Target: NUDIX hydrolase from a Chloroflexota bacterium.

Target sequence: MRPPSPSLMEEAERLALAALSRQGARAERLMAGVLLLRQRDGQERLVRVLARRGPHHRGGRGALGMHWLLPPGPEELVALTDVGRRLVWLLPRREFEARARPQAGGRHHLDWLVLPLGPSSLPLEEEFEGYLLGREGVPDLIRGGAQR

Starting minibinder sequence: SMSPAQIAMKAIQELIKYLFDGDEEAKEKAKKLYKSYDESQRKYVVKFLDNQAKDKPKYKDKILEFVKEALDSPEANDEGLKKLYKKLTQ

Predicted complex (target, then binder):
């Protein structure tokens, strides 16, 4: 008997937890799509996990993008999780919403380009590289930032 | 486990219906839940409302209405909610 395959959200939760752990953070799953992050200064923050399997084609001619839909909630941090590429961006909700388009029900929709085909008003994925976990340094969001 | 954030989420979900869908029954449910919460649970609700009021001024009046009604309870020592009320009325 094979165990059930994990859902996209379950895979995304595991990836986000692993990425946070490798950055020295303590985090745990609180409920579906929500993590509790214990920062190094002892503060606790909630993280909303958003999950995608990877970039999607935009239009008919090979441009690639990502879209993320953020529901309203108490979570001050957002983990954008691409399961297919195993990438996790951690950013403040306020910064996500500043770059996003409002939608009905208090939701926010962020689109970005992974592979553009010509000019566009959409941001490029590279503009979010500073939020990507597993790069250089420990992000201030994980550290708690209060010491400086 | 039953963390304060998990417990508070139920009231926050009702507040989302009230604020964004105009559901007045959800406001009453959120009020009842909020009044049953302890300080640690209330903290998450207050933080949610504060963030919504700062980020989405068009919902400020609805948030103030909830805050006024929740303060009309015997919990006179709800510092977080009182502080939010003062913010909203400045």
């Amino acid at each position: 008997m094979r165990p059930p395959s994990p859902s996209l959200m379950e895979e995304a939760e595991r990836l986000a937890l692993a990425a946070l752990s490798r950055q020295g953070a303590r985090a745990e799953r609180l409920m579906a799509g929500v993590l509790l992050l214990r920062q190094r200064d002892g503060q606790e923050r909630l993280v909303r996990v958003l999950a995608r399997r990877g970039p999607h084609h935009r239009g008919g001619r090979g441009a690639l993008g990502m879209h993320w839909l953020l529901p309203p909630g108490p979570e001050e941090l957002v983990a954008l999780t691409d399961v297919g590429r195993r990438l996790v961006w951690l950013l403040p909700r306020r910064e996500f919403e500043a770059r996003a388009r409002p939608q009905a029900g208090g939701r926010h929709h962020l689109d970005w380009l992974v592979l553009p085909l010509g000019p566009s008003s959409l941001p490029l994925e590279e503009e979010f590289e500073g939020y990507l976990l597993g790069r250089e340094g420990v992000p201030d969001l994980i550290r708690g930032g209060a010491q400086r | 486990s039953m963390s304060p954030a998990q417990i508070a989420m139920k009231a926050i979900q009702e507040l989302i219906k009230y604020l964004f869908d105009g559901d007045e029954e959800a406001k009453e449910k959120a009020k009842k839940l909020y009044k049953s919460y302890d300080e640690s649970q209330r903290k998450y609700v207050v933080k949610f409302l504060d963030n919504q009021a700062k980020d989405k001024p068009k919902y400020k009046d609805k948030i103030l209405e909830f805050v006024k009604e929740a303060l009309d309870s015997p919990e006179a020592n709800d510092e977080g909610l009182k502080k939010l009320y003062k913010k909203l009325t400045q």

All structures and changes in binding described here were predicted by computation, and none was measured.

## Variant 1: Lys56→Asn

Predicted affinity decreased sharply with Lys56→Asn, in a binder loop. The lysine had formed a salt bridge with target Glu97, and the variant could not be placed reliably on the target. Asparagine, short and neutral, was probably unable to sustain that link. The starting design remained the baseline.

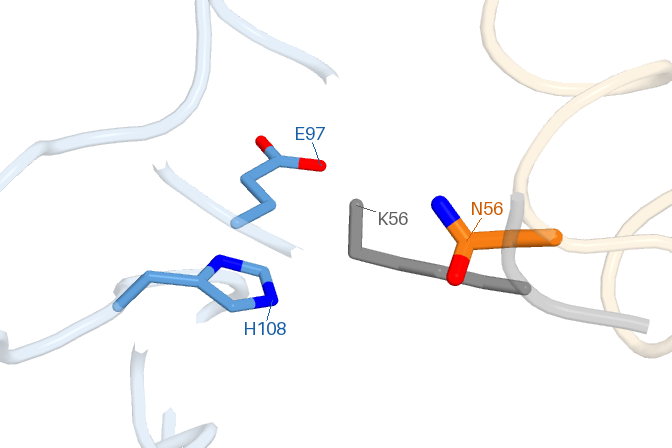
Lys56→Asn near target Glu97 and His108, with the old side chain gray, the new one orange and target residues blue. Each close-up shows one of several predicted models, with close polar atoms joined by dashes; the text follows the consensus of the predictions, so the two can differ.

## Variant 2: Phe20→Lys

Phe20→Lys, in binder helix 1, caused a large decrease in predicted affinity. The ring had rested against target Pro72, Gly105 and Gly106, and no dependable binding mode emerged without it. Proline and exposed glycine backbone offer a surface that likely suits a flat ring better than a flexible, charged chain.

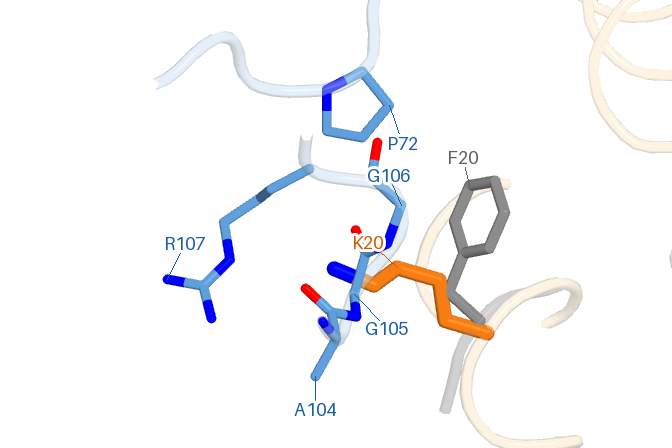
Phe20→Lys overlaid on the baseline pose, near target Pro72, Gly105 and Gly106.

## Variant 3: Asp55→Glu

With Asp55→Glu in binder helix 3, predicted affinity decreased. Aspartate had paired with target Arg94 despite the like charge of target Glu97 nearby, whereas glutamate only grazed the arginine. Since the charge was unchanged, the extra methylene presumably carried the carboxylate out of position for the salt bridge.

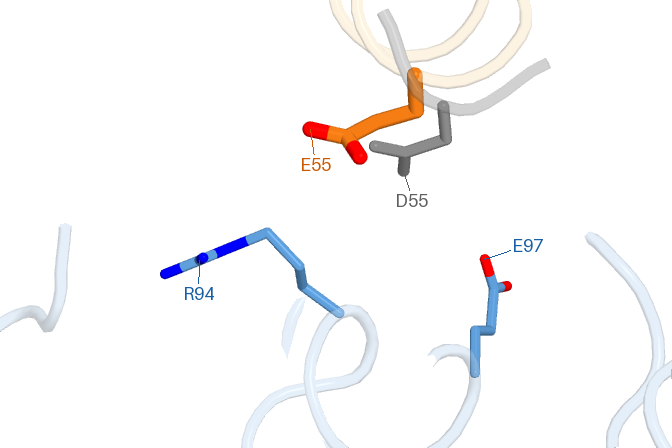
Asp55→Glu beside target Arg94 and Glu97.

## Variant 4: Ser3→Lys

Ser3→Lys, in the binder's N-terminal loop, increased predicted affinity greatly. Serine had scarcely reached target Leu30. Lysine laid its hydrocarbon stem against target Leu30 and Leu36 and formed a salt bridge with target Glu28, gains that apparently outweighed the nearby positive charge of target Arg38. This variant became the baseline.

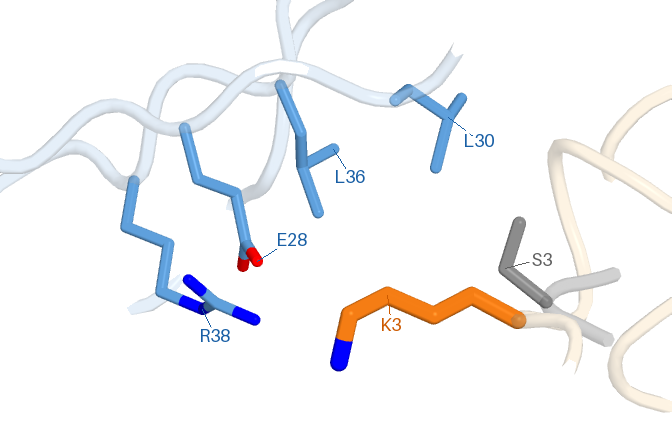
Ser3→Lys among target Glu28, Leu30, Leu36 and Arg38.

## Variant 5: Phe20→Tyr

Predicted affinity increased with Phe20→Tyr in binder helix 1. Both rings covered target Pro72, Gly105 and Gly106, so the local contacts did not explain the gain. Elsewhere, hydrogen bonds appeared from binder Asn51 to target Arg94 and from binder Lys56 to target His108, perhaps through a subtle change in seating. Tyr20 joined Lys3 in the baseline.

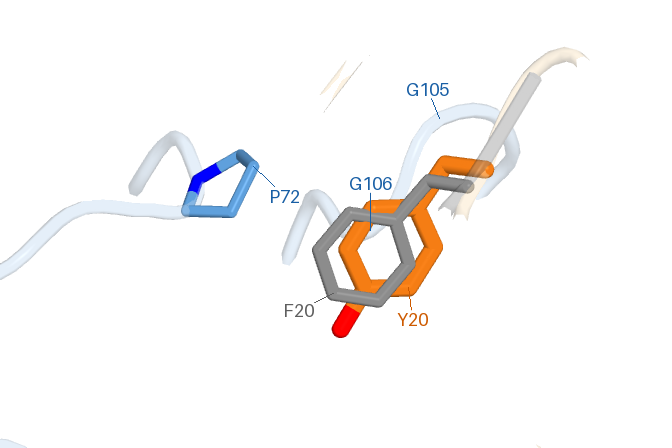
Phe20→Tyr with target Pro72, Gly105 and Gly106.

## Variant 6: Ile16→Lys

A steep decrease in predicted affinity followed Ile16→Lys in binder helix 1. Isoleucine had made a nonpolar contact with target Pro72, while the lysine variant yielded no convincing complex. Burying a charge against proline would cost hydration without supplying an ionic partner, a plausible reason for the loss.

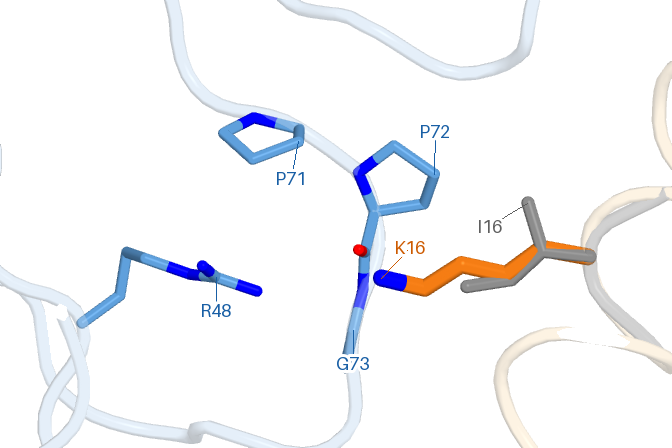
Ile16→Lys overlaid on the baseline pose, near target Arg48, Pro71, Pro72 and Gly73.

## Variant 7: Asp21→Phe

Asp21→Phe, in binder helix 1, decreased predicted affinity. The ring settled against target Gly105, which aspartate had only brushed, and binder Lys47 no longer lay near the like charge of target Arg45. Neither change looked harmful, so the contacts left the decrease unexplained.

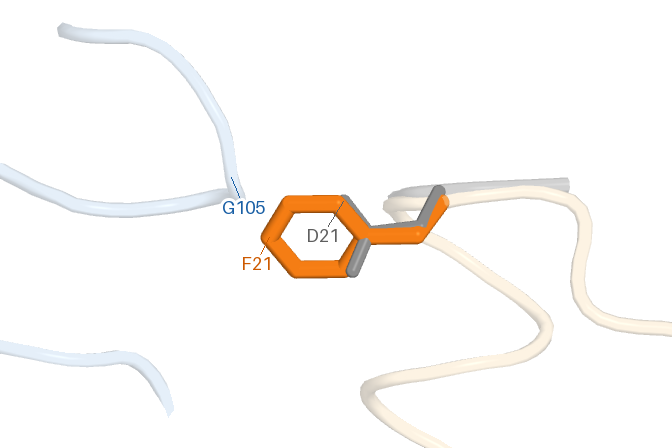
Asp21→Phe next to target Gly105.

## Variant 8: Lys47→Gln

Predicted affinity was essentially unchanged by Lys47→Gln in binder helix 3. Lysine had lain against target Glu76 in a salt bridge, but also close to the positive target Arg45. Glutamine hydrogen-bonded to the same glutamate without that repulsion, and the loss and relief may have cancelled. The baseline kept Lys47.

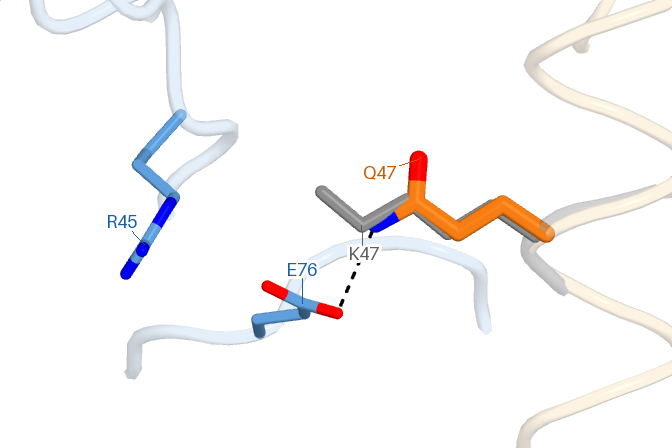
Lys47→Gln with target Arg45 and Glu76.

## Variant 9: Ala5→Gly

Ala5→Gly, early in binder helix 1, decreased predicted affinity markedly. Alanine's methyl group had fitted against target Leu46, whereas glycine made only glancing contact with target Leu30. The hydrogen bond from binder Lys56 to target His108 also disappeared. Lost packing and glycine's tendency to destabilize helices could both have contributed.

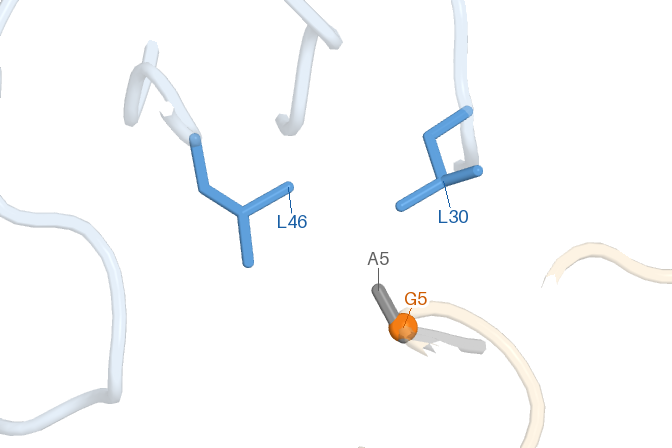
Ala5→Gly near target Leu30 and Leu46.

## Variant 10: Lys56→Arg

The binder loop mutation Lys56→Arg decreased predicted affinity. Arginine preserved the salt bridge with target Glu97 but not the hydrogen bond to target His108, and binder Asp55 stopped packing against target Arg94. The broader guanidinium group seemed to fit less well than lysine's compact amine, despite equal charge.

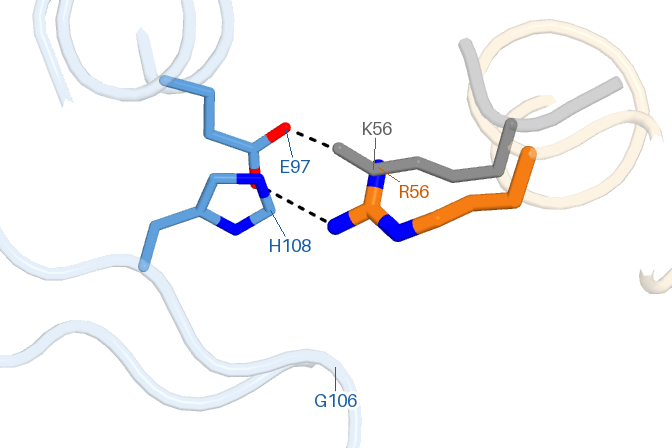
Lys56→Arg with target Glu97, Gly106 and His108.

## Variant 11: Tyr20→Thr

Predicted affinity decreased heavily with Tyr20→Thr in binder helix 1. With the ring over target Pro72, Gly105 and Gly106 gone, the binder's placement became uncertain. Threonine offers a hydroxyl but little surface. Together with the lysine result, this pointed to the aromatic face shared by phenylalanine and tyrosine as the important feature.

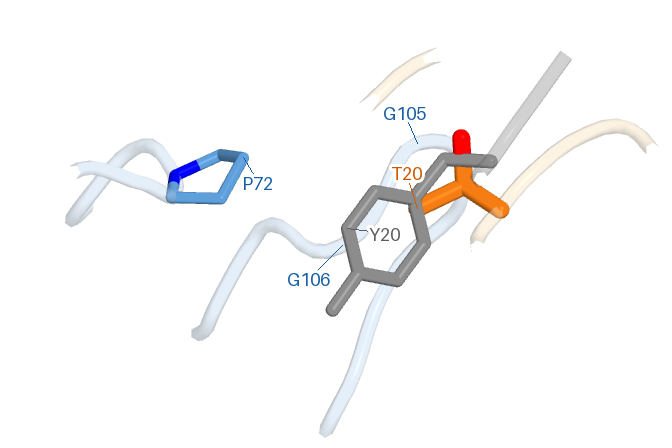
Tyr20→Thr near target Pro72, Gly105 and Gly106.

## Variant 12: Met9→Phe

Met9→Phe, in binder helix 1, left predicted affinity about level. Phenylalanine kept methionine's contacts with target Met31 and Pro74 and extended to target Val34, Leu46 and Glu75, while binder Lys47 was no longer close to target Arg45. The cost of accommodating a rigid ring may have offset the wider contact. Met9 stayed in the baseline.

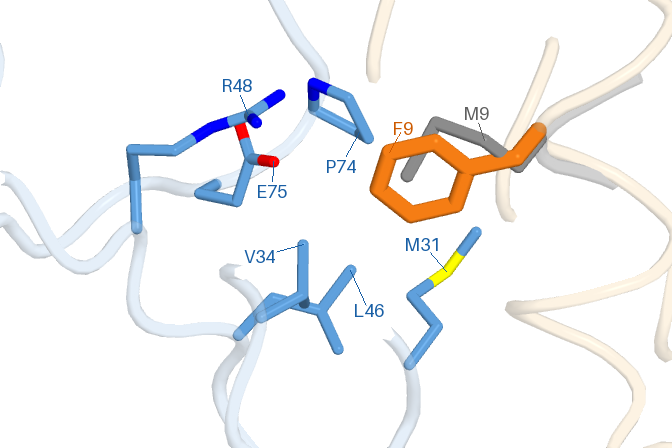
Met9→Phe among target Met31, Val34, Leu46, Pro74 and Glu75.

## Variant 13: Ile16→Val

Ile16→Val in binder helix 1 brought a large decrease in predicted affinity. Valine still met target Pro72, but binder Lys3 lost contact with target Leu36, and binder Asn51 and Lys56 lost their hydrogen bonds to target Arg94 and His108, respectively. Isoleucine's additional carbon may have helped seat the binder so that distant contacts could form.

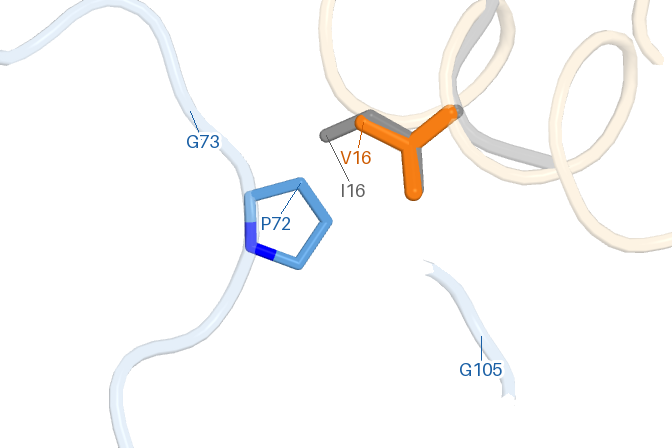
Ile16→Val beside target Pro72, Gly73 and Gly105.

## Variant 14: Phe48→Leu

With Phe48→Leu in binder helix 3, predicted affinity decreased sharply. Leucine lay against target Gly73 and Pro74, as the ring had. However, binder Asn51 lost its hydrogen bonds to target Glu76 and Arg94, and binder Asp55 no longer pressed against that arginine. The flat ring probably helped align the polar residues farther along this helix.

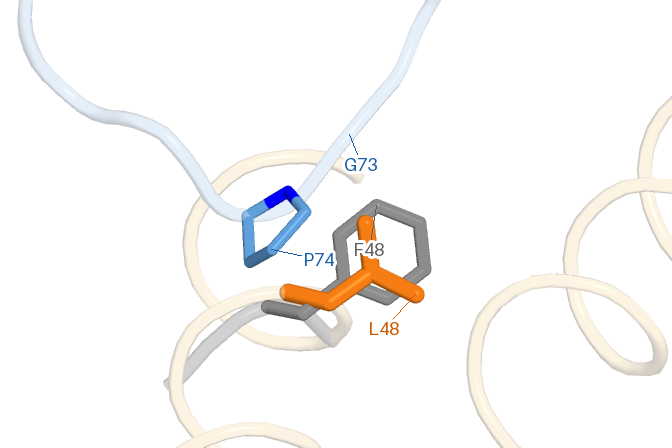
Phe48→Leu with target Gly73 and Pro74.

## Variant 15: Lys56→Tyr

Predicted affinity decreased when the binder loop received Lys56→Tyr. A hydrogen bond replaced the salt bridge to target Glu97, and packing replaced the hydrogen bond to target His108. Tyrosine reached both partners, but its neutral hydroxyl was likely a weaker match for the glutamate than lysine's charged amine.

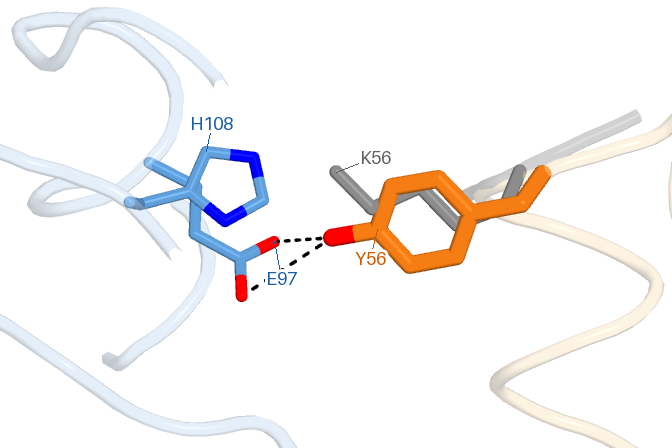
Lys56→Tyr beside target Glu97 and His108.

## Variant 16: Tyr44→Ile

Tyr44→Ile, in binder helix 3, decreased predicted affinity greatly. Tyrosine had leaned on target Leu46; isoleucine found no lasting contact, and the binder shifted. Binder Lys3 lost its salt bridge to target Glu28, and binder Asn51 its hydrogen bond to target Glu76, although binder Lys47 moved clear of target Arg45. The shorter, branched side chain apparently could not span the gap.

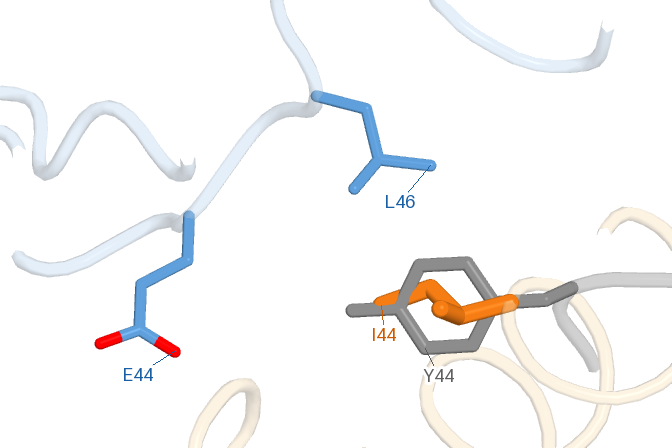
Binder Tyr44→Ile near target Glu44 and Leu46.

## Variant 17: Ala5→Lys

A large decrease in predicted affinity accompanied Ala5→Lys in binder helix 1. Lysine retained contact with target Leu46 and added a hydrogen bond to the backbone of target Glu44. Yet binder Asn51 lost its hydrogen bonds to target Glu76 and Arg94, and binder Lys54 no longer sat near that arginine. The added bulk may have eased helix 3 away from its partners.

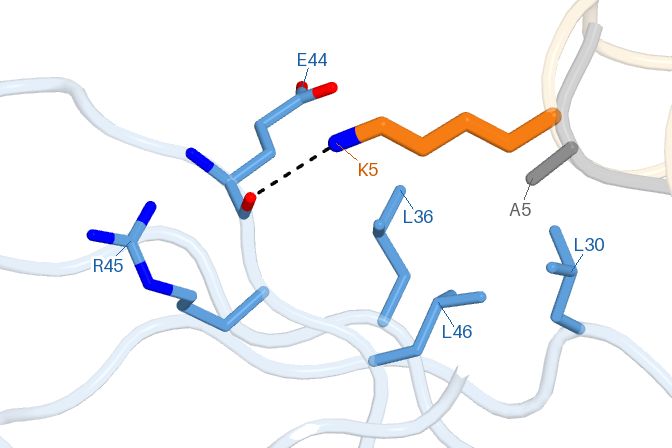
Ala5→Lys with target Leu30, Leu36, Glu44, Arg45 and Leu46.

## Variant 18: Tyr44→Trp

Tyr44→Trp, in binder helix 3, increased predicted affinity. Tryptophan kept the contact with target Leu46 and spread onto target Leu36 and Glu44. The larger aromatic surface seemed to more than repay the loss of the hydrogen bond from binder Lys56 to target His108. The mutation entered the baseline.

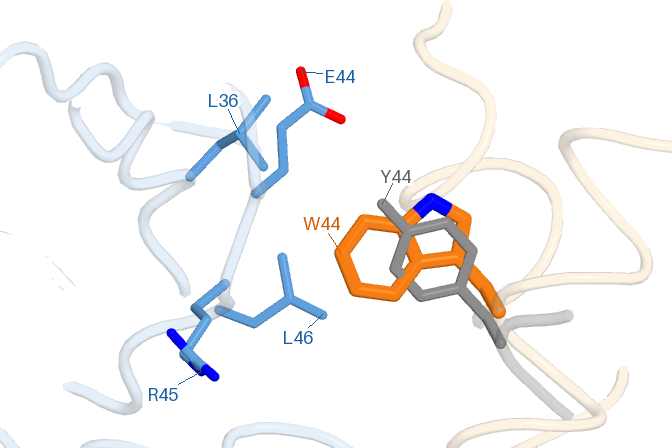
Binder Tyr44→Trp among target Leu36, Glu44, Arg45 and Leu46.

## What the predictions favored

The best design combined Ser3→Lys, Phe20→Tyr and Tyr44→Trp, with a confidently modelled interface and a large increase in predicted affinity over the start.

Final sequence: SMKPAQIAMKAIQELIKYLYDGDEEAKEKAKKLYKSYDESQRKWVVKFLDNQAKDKPKYKDKILEFVKEALDSPEANDEGLKKLYKKLTQ

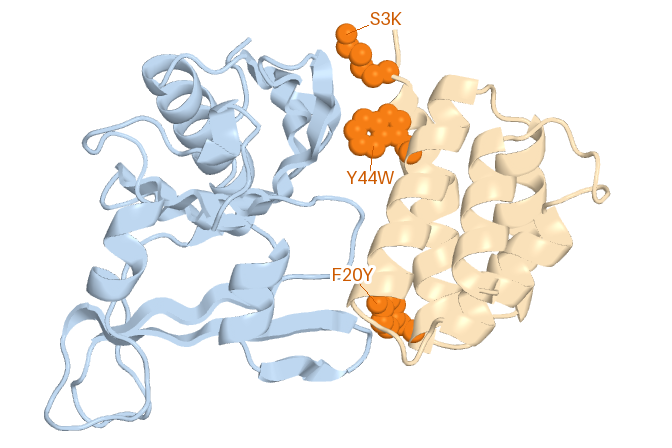
The final complex, with the target pale blue, the binder pale orange and the mutated side chains Lys3, Tyr20 and Trp44 as orange spheres.

The predictions favored closely fitted, largely nonpolar side chains over the target's prolines and glycines. These were an aromatic ring, preferably tyrosine, at binder position 20 against target Pro72, Gly105 and Gly106, isoleucine at 16 against target Pro72, and phenylalanine at 48 against target Gly73 and Pro74. Around target Leu46, they favored a large aromatic at binder position 44 and alanine at 5.

Charged positions did best with a particular length and shape: binder Lys3 for target Glu28 and the neighboring leucines, binder Asp55 for target Arg94, and binder Lys56 for target Glu97. Binder position 9 tolerated methionine or phenylalanine, and 47 lysine or glutamine.

On the binder, the predictions argued against removing the rings at 20, 44 or 48, placing lysine at 5, 16 or 20, trimming 5 or 16, lengthening 55, replacing Lys56, or adding phenylalanine at 21. Extra local contact did not by itself increase predicted affinity, and several large decreases coincided with lost hydrogen bonds from binder Asn51 to target Glu76 or Arg94, suggesting that new packing should leave those bonds in place.